Engineer: What surface does the binder cover?

Analyst: A patch of helices and loops on the ascorbate-specific PTS system EIIA component from Eubacteriales, mixing hydrophobic and acidic side chains. The structures and effects here are computed predictions and may not reflect real binding.

Engineer: The target reads: MKLDFLKKLYEEDLLSVEESFDTWQDAVKASILPMVNKKMVTPAYGDEILKSVDEYGLYIFLCPHICMPHCKAFSEVMQSGACLMKVNQPVYPIPDDPSTFAELFFAIAGTDADHHLDCVQDFMEILDDEETVEALLQVQSMEDLKQLIYGGK

The starting minibinder, where all mutations fall, reads: ESEEEEEEKEEVKEKIEEKRKEVAKIAEDDDDDDDDSFFSSSSSSSARKRRLAVIAEIIFIYILFNN

Predicted starting complex, target first:
């Protein structure tokens, strides 16, 4: 089963569920907050992601339902890792284009390119599991997420 | 010079945007005849694997540009 990584994130307080955000920028900053609180990244890491999007476009909005907040601000990363935020109301970064949106925010921080790509691999295994992605999209609370990860308990 | 750096950034931005459009086109092709399925069972695991591969390319292009 492809839940081992999610279980690790849950046990490390790296999962969150939020109802909605006014802007995609607020959503991105909220998505990395668990790593800020654990001092894995500096408080500036979220702003560095937003600056990178200004330069390179919406590269973090990878496909319908999925955003992967990340950037090359390696100096703002003290400990490599990842966190996952589910947002109940989809976030639309382009007001006139509803085909770009996200409910799942797979935030990534790496101390260098290699560690960054290791974290990407963990999330790609989740994304390759359609059953897990569909289940994550149905989550509306941390209790739902706990039941998903720990299942028949 | 700094103009060359701006041209390289713009090329990377355009390549990333091209790949994002490729991902969206794979998803749209799955939706043409299908209803609301994000994971159409008739969309073979081949189409999903292709979409994930292009997503990985976006990340590699972005991460490796300045290295």
């Amino acid at each position: 089963m492809k839940l081992d990584f999610l279980k690790k994130l849950y046990e490390e307080d790296l999962l969150s569920v939020e109802e909605s955000f006014d802007t995609w920028q607020d959503a991105v900053k909220a998505s990395i907050l668990p790593m800020v609180n654990k001092k894995m990244v500096t408080p500036a890491y979220g702003d560095e992601i937003l600056k990178s999007v200004d330069e390179y476009g919406l590269y973090i909005f990878l496909c319908p339902h999925i955003c992967m907040p990340h950037c090359k601000a390696f100096s703002e990363v003290m400990q490599s890792g990842a966190c996952l935020m589910k947002v109940n109301q989809p976030v639309y970064p382009i007001p006139d284009d509803p085909s770009t949106f996200a409910e799942l925010f797979f935030a990534i921080a790496g101390t260098d390119a290699d560690h960054h790509l290791d974290c990407v691999q963990d999330f790609m295994e989740i994304l390759d599991d359609e059953e897990t992605v569909e289940a994550l999209l149905q989550v509306q609370s941390m209790e739902d997420l706990k039941q998903l990860i720990y299942g028949g308990k | 010079e700094s103009e060359e750096e701006e041209e390289e950034k713009e090329e990377v931005k355009e390549k990333i945007e091209e790949k994002r459009k490729e991902v969206a086109k794979i998803a749209e092709d799955d939706d043409d005849d299908d209803d609301d399925s994000f994971f159409s069972s008739s969309s073979s695991s081949s189409a999903r694997k292709r979409r994930l591969a292009v997503i990985a390319e976006i990340i590699f292009i972005y991460i490796l540009f300045n290295n």

Is binding predicted to weaken with Ser46 to Ala and Phe65 to Ala?

Analyst: No, it tightens, making this the running best. Position 46 has no steady contact either way. Loop residue 65 trades packing on target Tyr56 for a backbone hydrogen bond to Lys72. Less bulk may let the backbone approach, but neither mutation is isolated.

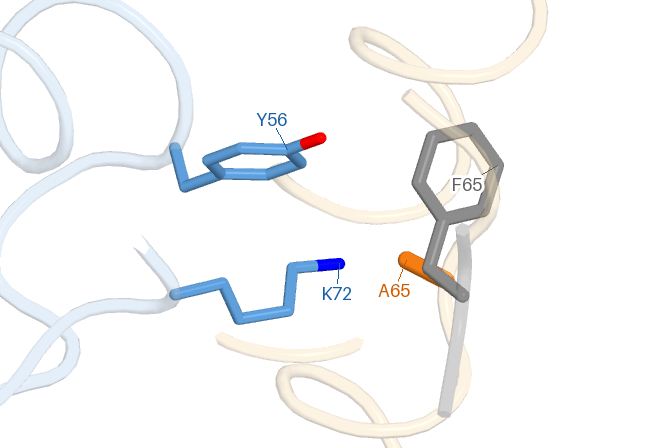
Phe65 to Ala near target Tyr56 and Lys72, with the old side chain gray, the new orange and target residues blue. Here and below, any dashes link polar atoms that lie close in one sampled model; the text goes by what most predictions agree on, which may be fewer bonds.

Engineer: What is the predicted effect of Ser37 to Thr?

Analyst: None. The loop loses a hydrogen bond to target Glu134, which seems dispensable.

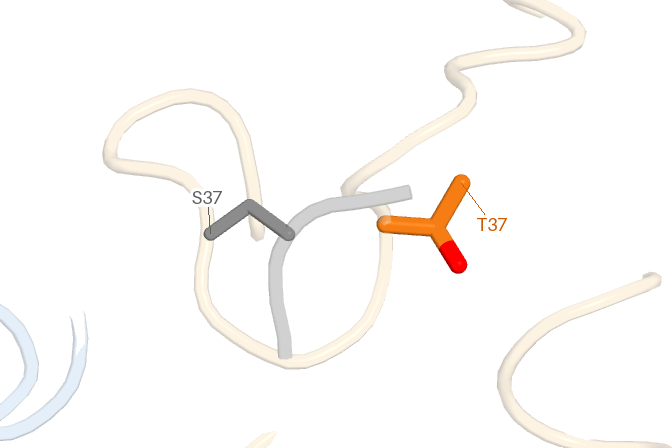
Ser37 to Thr, with no target residue close enough to draw.

Engineer: Asp36 to Asn with Lys49 to His: good or bad for predicted binding?

Analyst: Neither. Loop position 36 stays without steady contact. In helix 2, histidine only grazes target Asp128, losing lysine's salt bridge. The binder's Arg48 also pairs with Asp128, perhaps making Lys49 redundant.

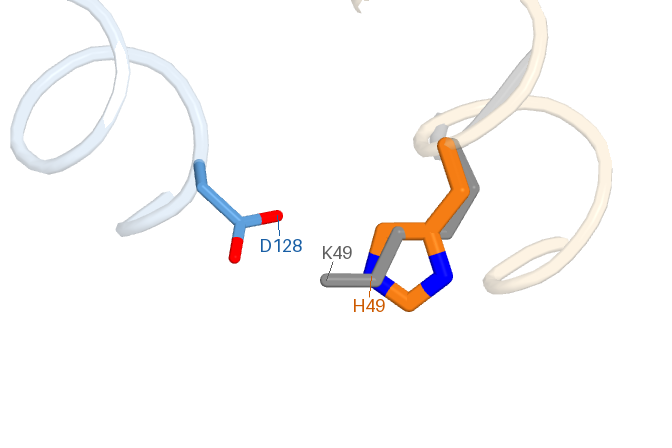
Lys49 to His beside target Asp128.

Engineer: Does predicted binding go down after Lys13 to Met?

Analyst: Yes. Both side chains lie against target Tyr56 and Gly57, so contacts don't explain it. Helix 1 may benefit from a positive charge near the target's Asp54 and Glu55.

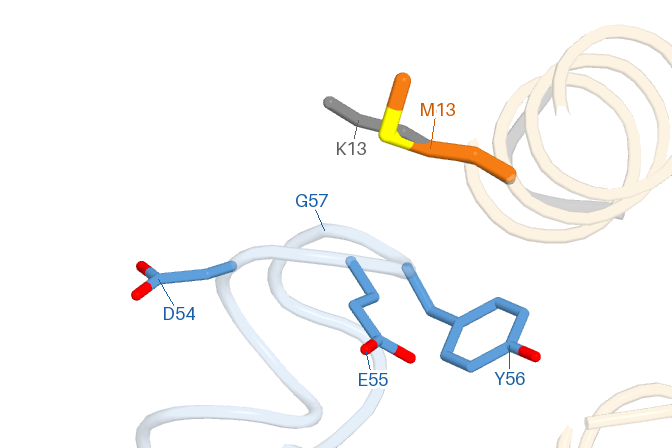
Lys13 to Met near target Asp54, Glu55, Tyr56 and Gly57.

Engineer: Can Ile55 to His with Tyr62 to Trp outdo the running best?

Analyst: No, it is predicted to fall far short, with no reliable placement. Both sit in helix 2. Ile55 rests on target Leu62, Cys63 and Met124, while Tyr62 hydrogen-bonds to Ser52 and Tyr59. Histidine adds polarity to a greasy patch, and tryptophan is bulkier and lacks the hydroxyl. Either could be responsible.

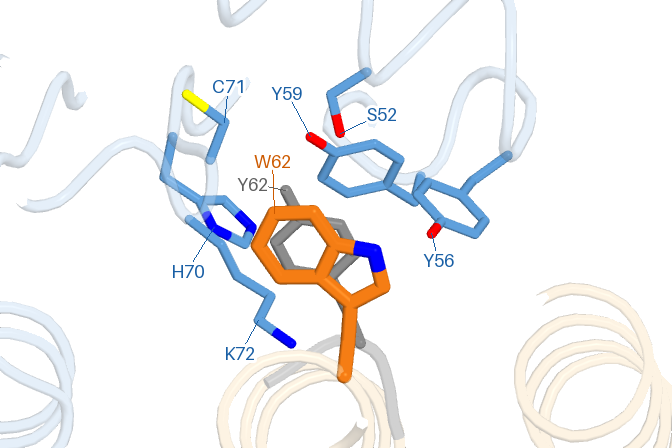
Tyr62 to Trp among target Ser52, Tyr56, Tyr59 and His70 through Lys72.

Engineer: Will Val12 to Ala with Lys13 to Ser loosen the modelled binding?

Analyst: Yes, greatly, leaving the pose uncertain. Both original residues cover target Tyr56, and shortening them probably uncovers its ring.

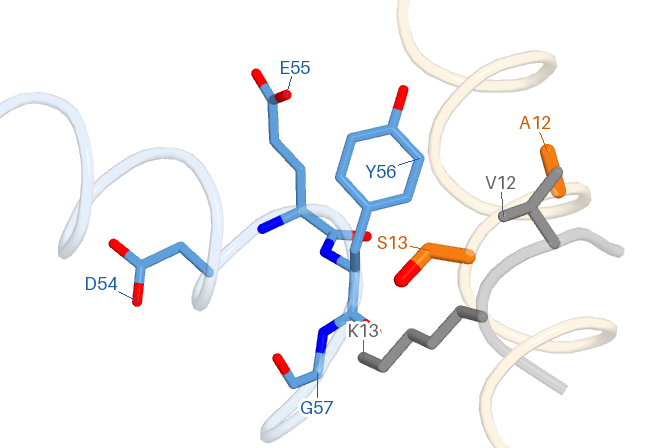
Val12 to Ala and Lys13 to Ser near target Tyr56 and Gly57.

Engineer: Sum up the prediction for Arg20 to Glu with Arg48 to Gln.

Analyst: Steep decline, with no dependable pose. Arg20 in helix 1 hydrogen-bonds to target Thr100 and the backbone of Leu58 and Phe61. Arg48 forms salt bridges with Asp128 and Glu130. Glutamate cannot donate those bonds, and glutamine lacks the charge, though their shares are unknown.

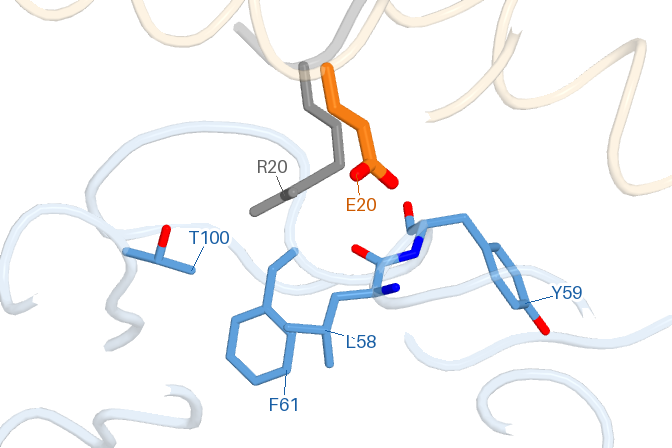
Arg20 to Glu near target Leu58, Phe61 and Thr100.

Engineer: Val12 to Asn, Phe60 to Gln, Tyr62 to Phe and Ile63 to Leu: helpful or harmful?

Analyst: Very harmful to predicted binding, and the pose is unresolved. Polar groups replace packing on target Tyr56 and Leu117, Tyr62 loses its hydroxyl, and the side chain against Lys72 and His116 changes shape. No single cause can be assigned.

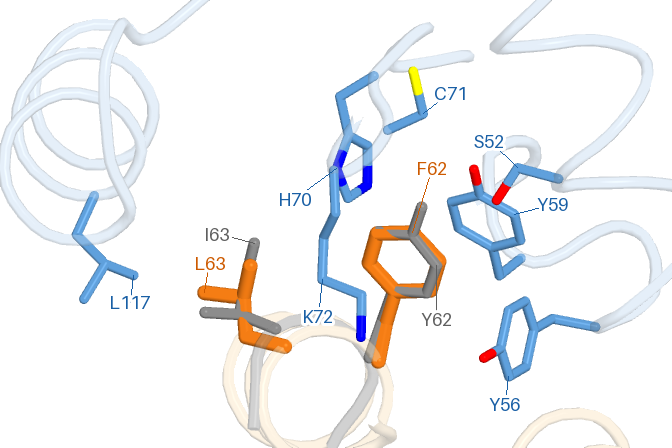
Tyr62 to Phe and Ile63 to Leu near target Ser52, Tyr59, Lys72 and Leu117.

Engineer: Does binding drop with Ser37 to Arg, Lys49 to Asn, Tyr62 to Glu and Ile63 to Thr?

Analyst: Yes, sharply in the prediction, with no settled pose. Positions 37 and 49 tolerated other changes, so suspicion falls on 62 and 63, where smaller, more polar residues face the target around Lys72.

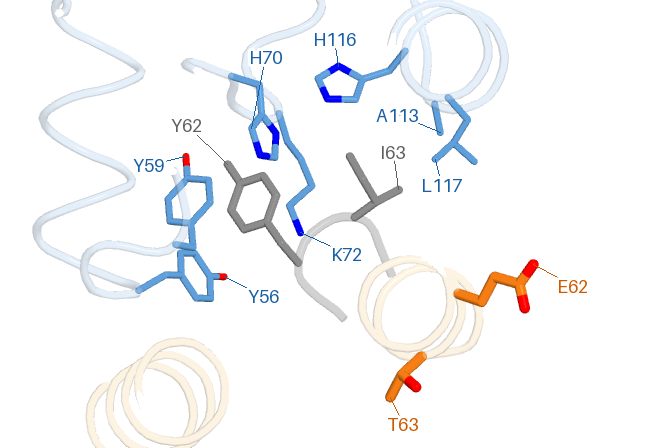
Tyr62 to Glu and Ile63 to Thr near target Tyr59, Lys72 and His116.

Engineer: Can Tyr62 to Glu alone beat the running best?

Analyst: No, predicted binding is far weaker, without a trustworthy pose. Tyrosine nestles among target Tyr56, Tyr59, His70, Cys71 and Lys72. Glutamate probably underfills that site while burying a charge. This mutation alone is enough for a large loss.

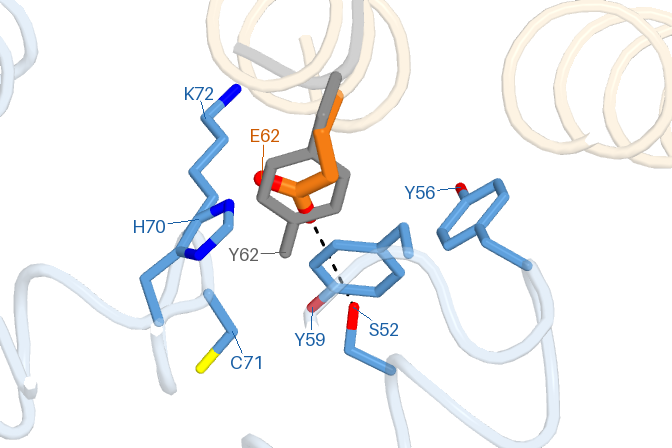
Tyr62 to Glu among target Ser52, Tyr56, Tyr59 and His70 through Lys72.

Engineer: Is the target held less tightly after Phe38 to His?

Analyst: No, about equally in the prediction. This loop residue gives up packing on target Cys63, apparently a minor contact.

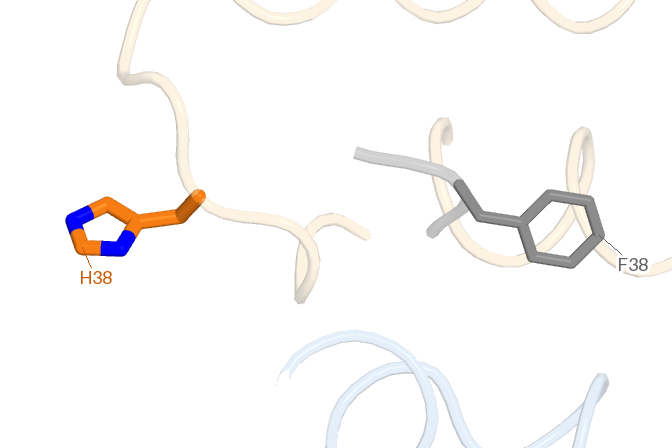
Phe38 to His, with no target residue close enough to draw.

Engineer: Briefly, what is expected from Phe39 to Ile with Ile58 to Tyr?

Analyst: A large decline, with placement unclear. Loop residue Phe39 leans on target Val133, and Ile58 in helix 2 on Leu62. Tyrosine may crowd the helix interface, or the loop may need its ring.

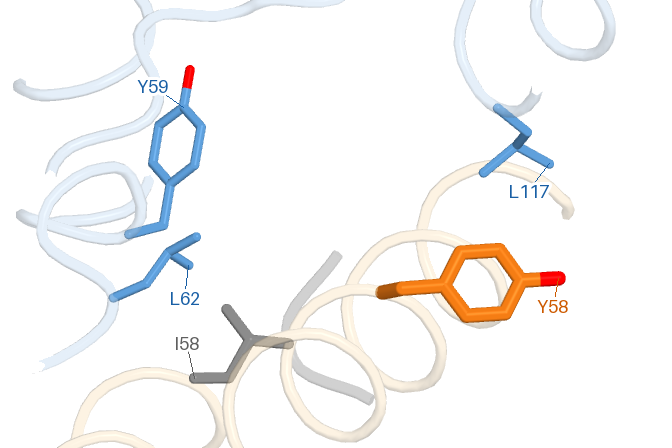
Ile58 to Tyr near target Tyr59, Leu62 and Leu117.

Engineer: Ile63 to Met: good or bad for binding?

Analyst: Good: predicted affinity rises, and this becomes the running best. Methionine keeps isoleucine's contacts with target Lys72 and His116, reaches Phe74 and Ala113, and adds a backbone hydrogen bond to Lys72. A long, flexible, unbranched chain seems to fit this recess better.

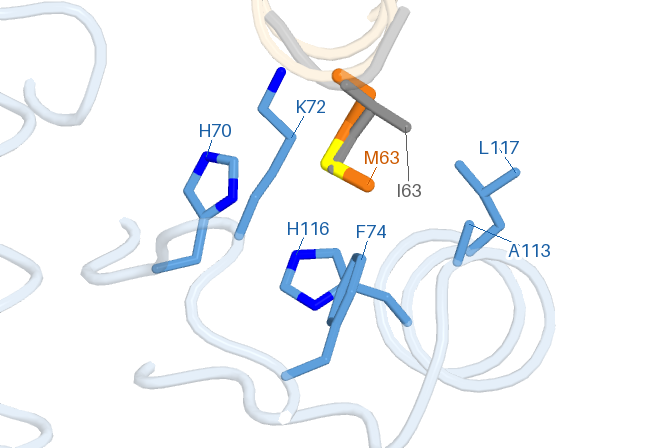
Ile63 to Met among target Lys72, Phe74, Ala113 and His116.

Engineer: Does binding fall with Ala27 to Val, Arg51 to Val, Phe60 to Met and Asn67 to Gln?

Analyst: No, it is predicted to rise, and all four are carried forward. Val27 in helix 1 rests on target Pro64, which alanine only brushed, and Val51 in helix 2 newly skims Cys63. Met60 touches Leu117 less, and Gln67 loses a faint contact with Lys72. Added hydrophobic cover may help, but the credit cannot be divided.

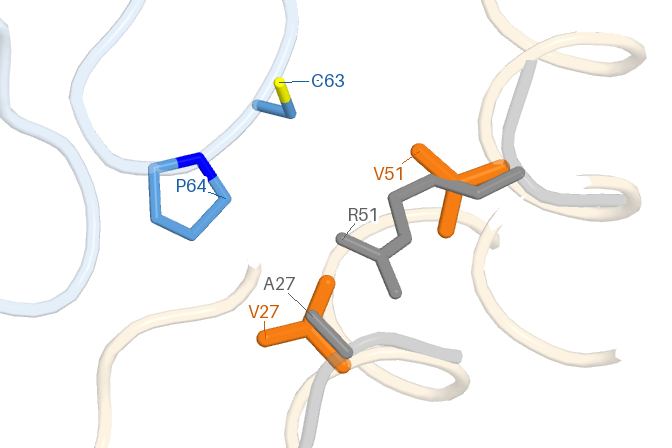
Ala27 to Val and Arg51 to Val near target Cys63 and Pro64.

Engineer: Can Val23 to Phe, Ser41 to Arg, Tyr62 to Glu and Met63 to Gln overtake the running best?

Analyst: No, predicted binding falls far short, and the pose is unreliable. Tyr62 to Glu alone could explain that. It masks any effect of added bulk at target Cys63, arginine near Glu130 and Glu134, or polarity beside Phe74.

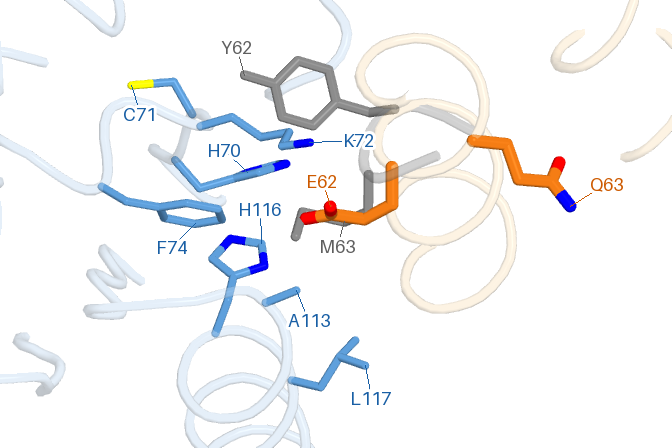
Tyr62 to Glu and Met63 to Gln near target His70, Lys72, Phe74 and His116.

Engineer: Will Val12 to Thr with Asp35 to Pro weaken binding?

Analyst: No, it is predicted to stay level. Threonine, shaped like valine, still meets target Tyr56. Loop position 35, previously without steady contact, now touches Pro64, Ser99 and Phe101, but the binder's Arg20 and Arg48 each lose a hydrogen bond.

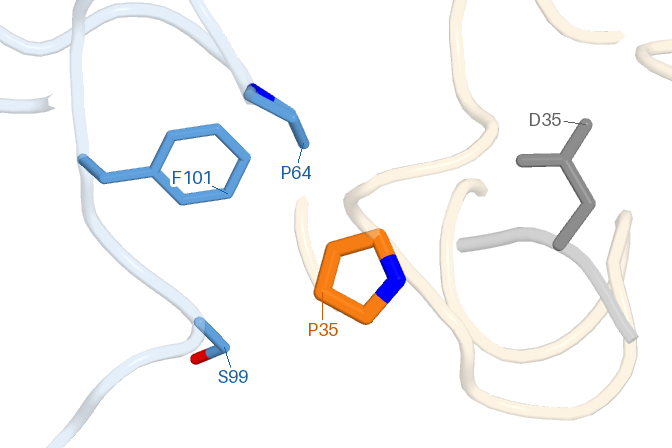
Asp35 to Pro near target Pro64, Ser99 and Phe101.

Engineer: The predicted effect of Asp35 to Pro alone?

Analyst: None. Proline makes the same contacts, while Arg20 loses target Thr100 and Arg48 loses its bonds to Asp128. Gains and losses may cancel. The matching outcomes also suggest that Thr12 is tolerated.

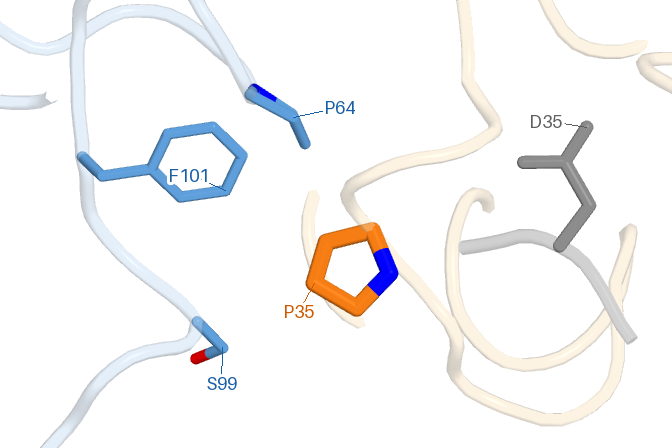
Asp35 to Pro alone, beside target Pro64, Ser99 and Phe101.

Engineer: Ser41 to Ala, Arg48 to Asn, Ile55 to Gln and Met63 to Phe: good or bad?

Analyst: Bad: predicted binding plunges, with no credible pose. Ser41 only skirts target Glu130 and Glu134. Likelier causes are losing Arg48's salt bridges, putting an amide against Leu62 and Met124, or forcing a rigid ring into methionine's recess.

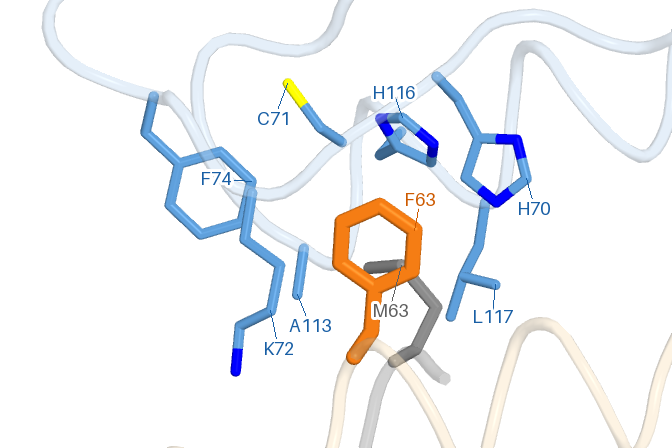
Met63 to Phe among target Lys72, Phe74, Ala113 and His116.

Engineer: Which design is best overall?

Analyst: The one carrying Ala46, Ala65, Met63, Val27, Val51, Met60 and Gln67. It is predicted to bind far better than the start, with a confidently modelled interface: ESEEEEEEKEEVKEKIEEKRKEVAKIVEDDDDDDDDSFFSSSSSSAARKRVLAVIAEIIMIYMLANQ

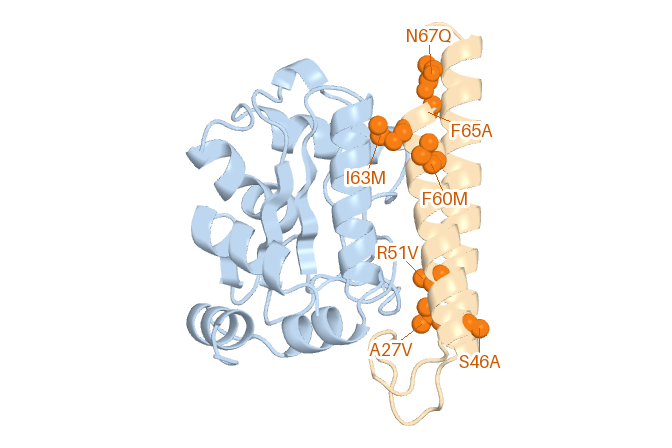
The final complex, with the target pale blue, the binder pale orange and mutated side chains as orange spheres.

Engineer: What does this target want from a binder?

Analyst: The predictions favor tyrosine at binder position 62, filling the site by target Tyr59 and His70, and flexible methionine at 63, reaching Phe74. Lysine at 13 and a valine-sized residue at 12 cover target Tyr56.

From combined mutations, less certainly, they favor aliphatic side chains at 27, 55 and 58 along target Leu62 to Pro64, and a small residue at 65. Arginines at 20 and 48 suit the target's exposed backbone and its Asp128 and Glu130, respectively.

They argue against glutamate at 62, methionine at 13, shrinking 12 and 13 together, and probably polar groups at 55. Loop positions 35 to 38 appear forgiving, though extra contacts there bring no predicted gain.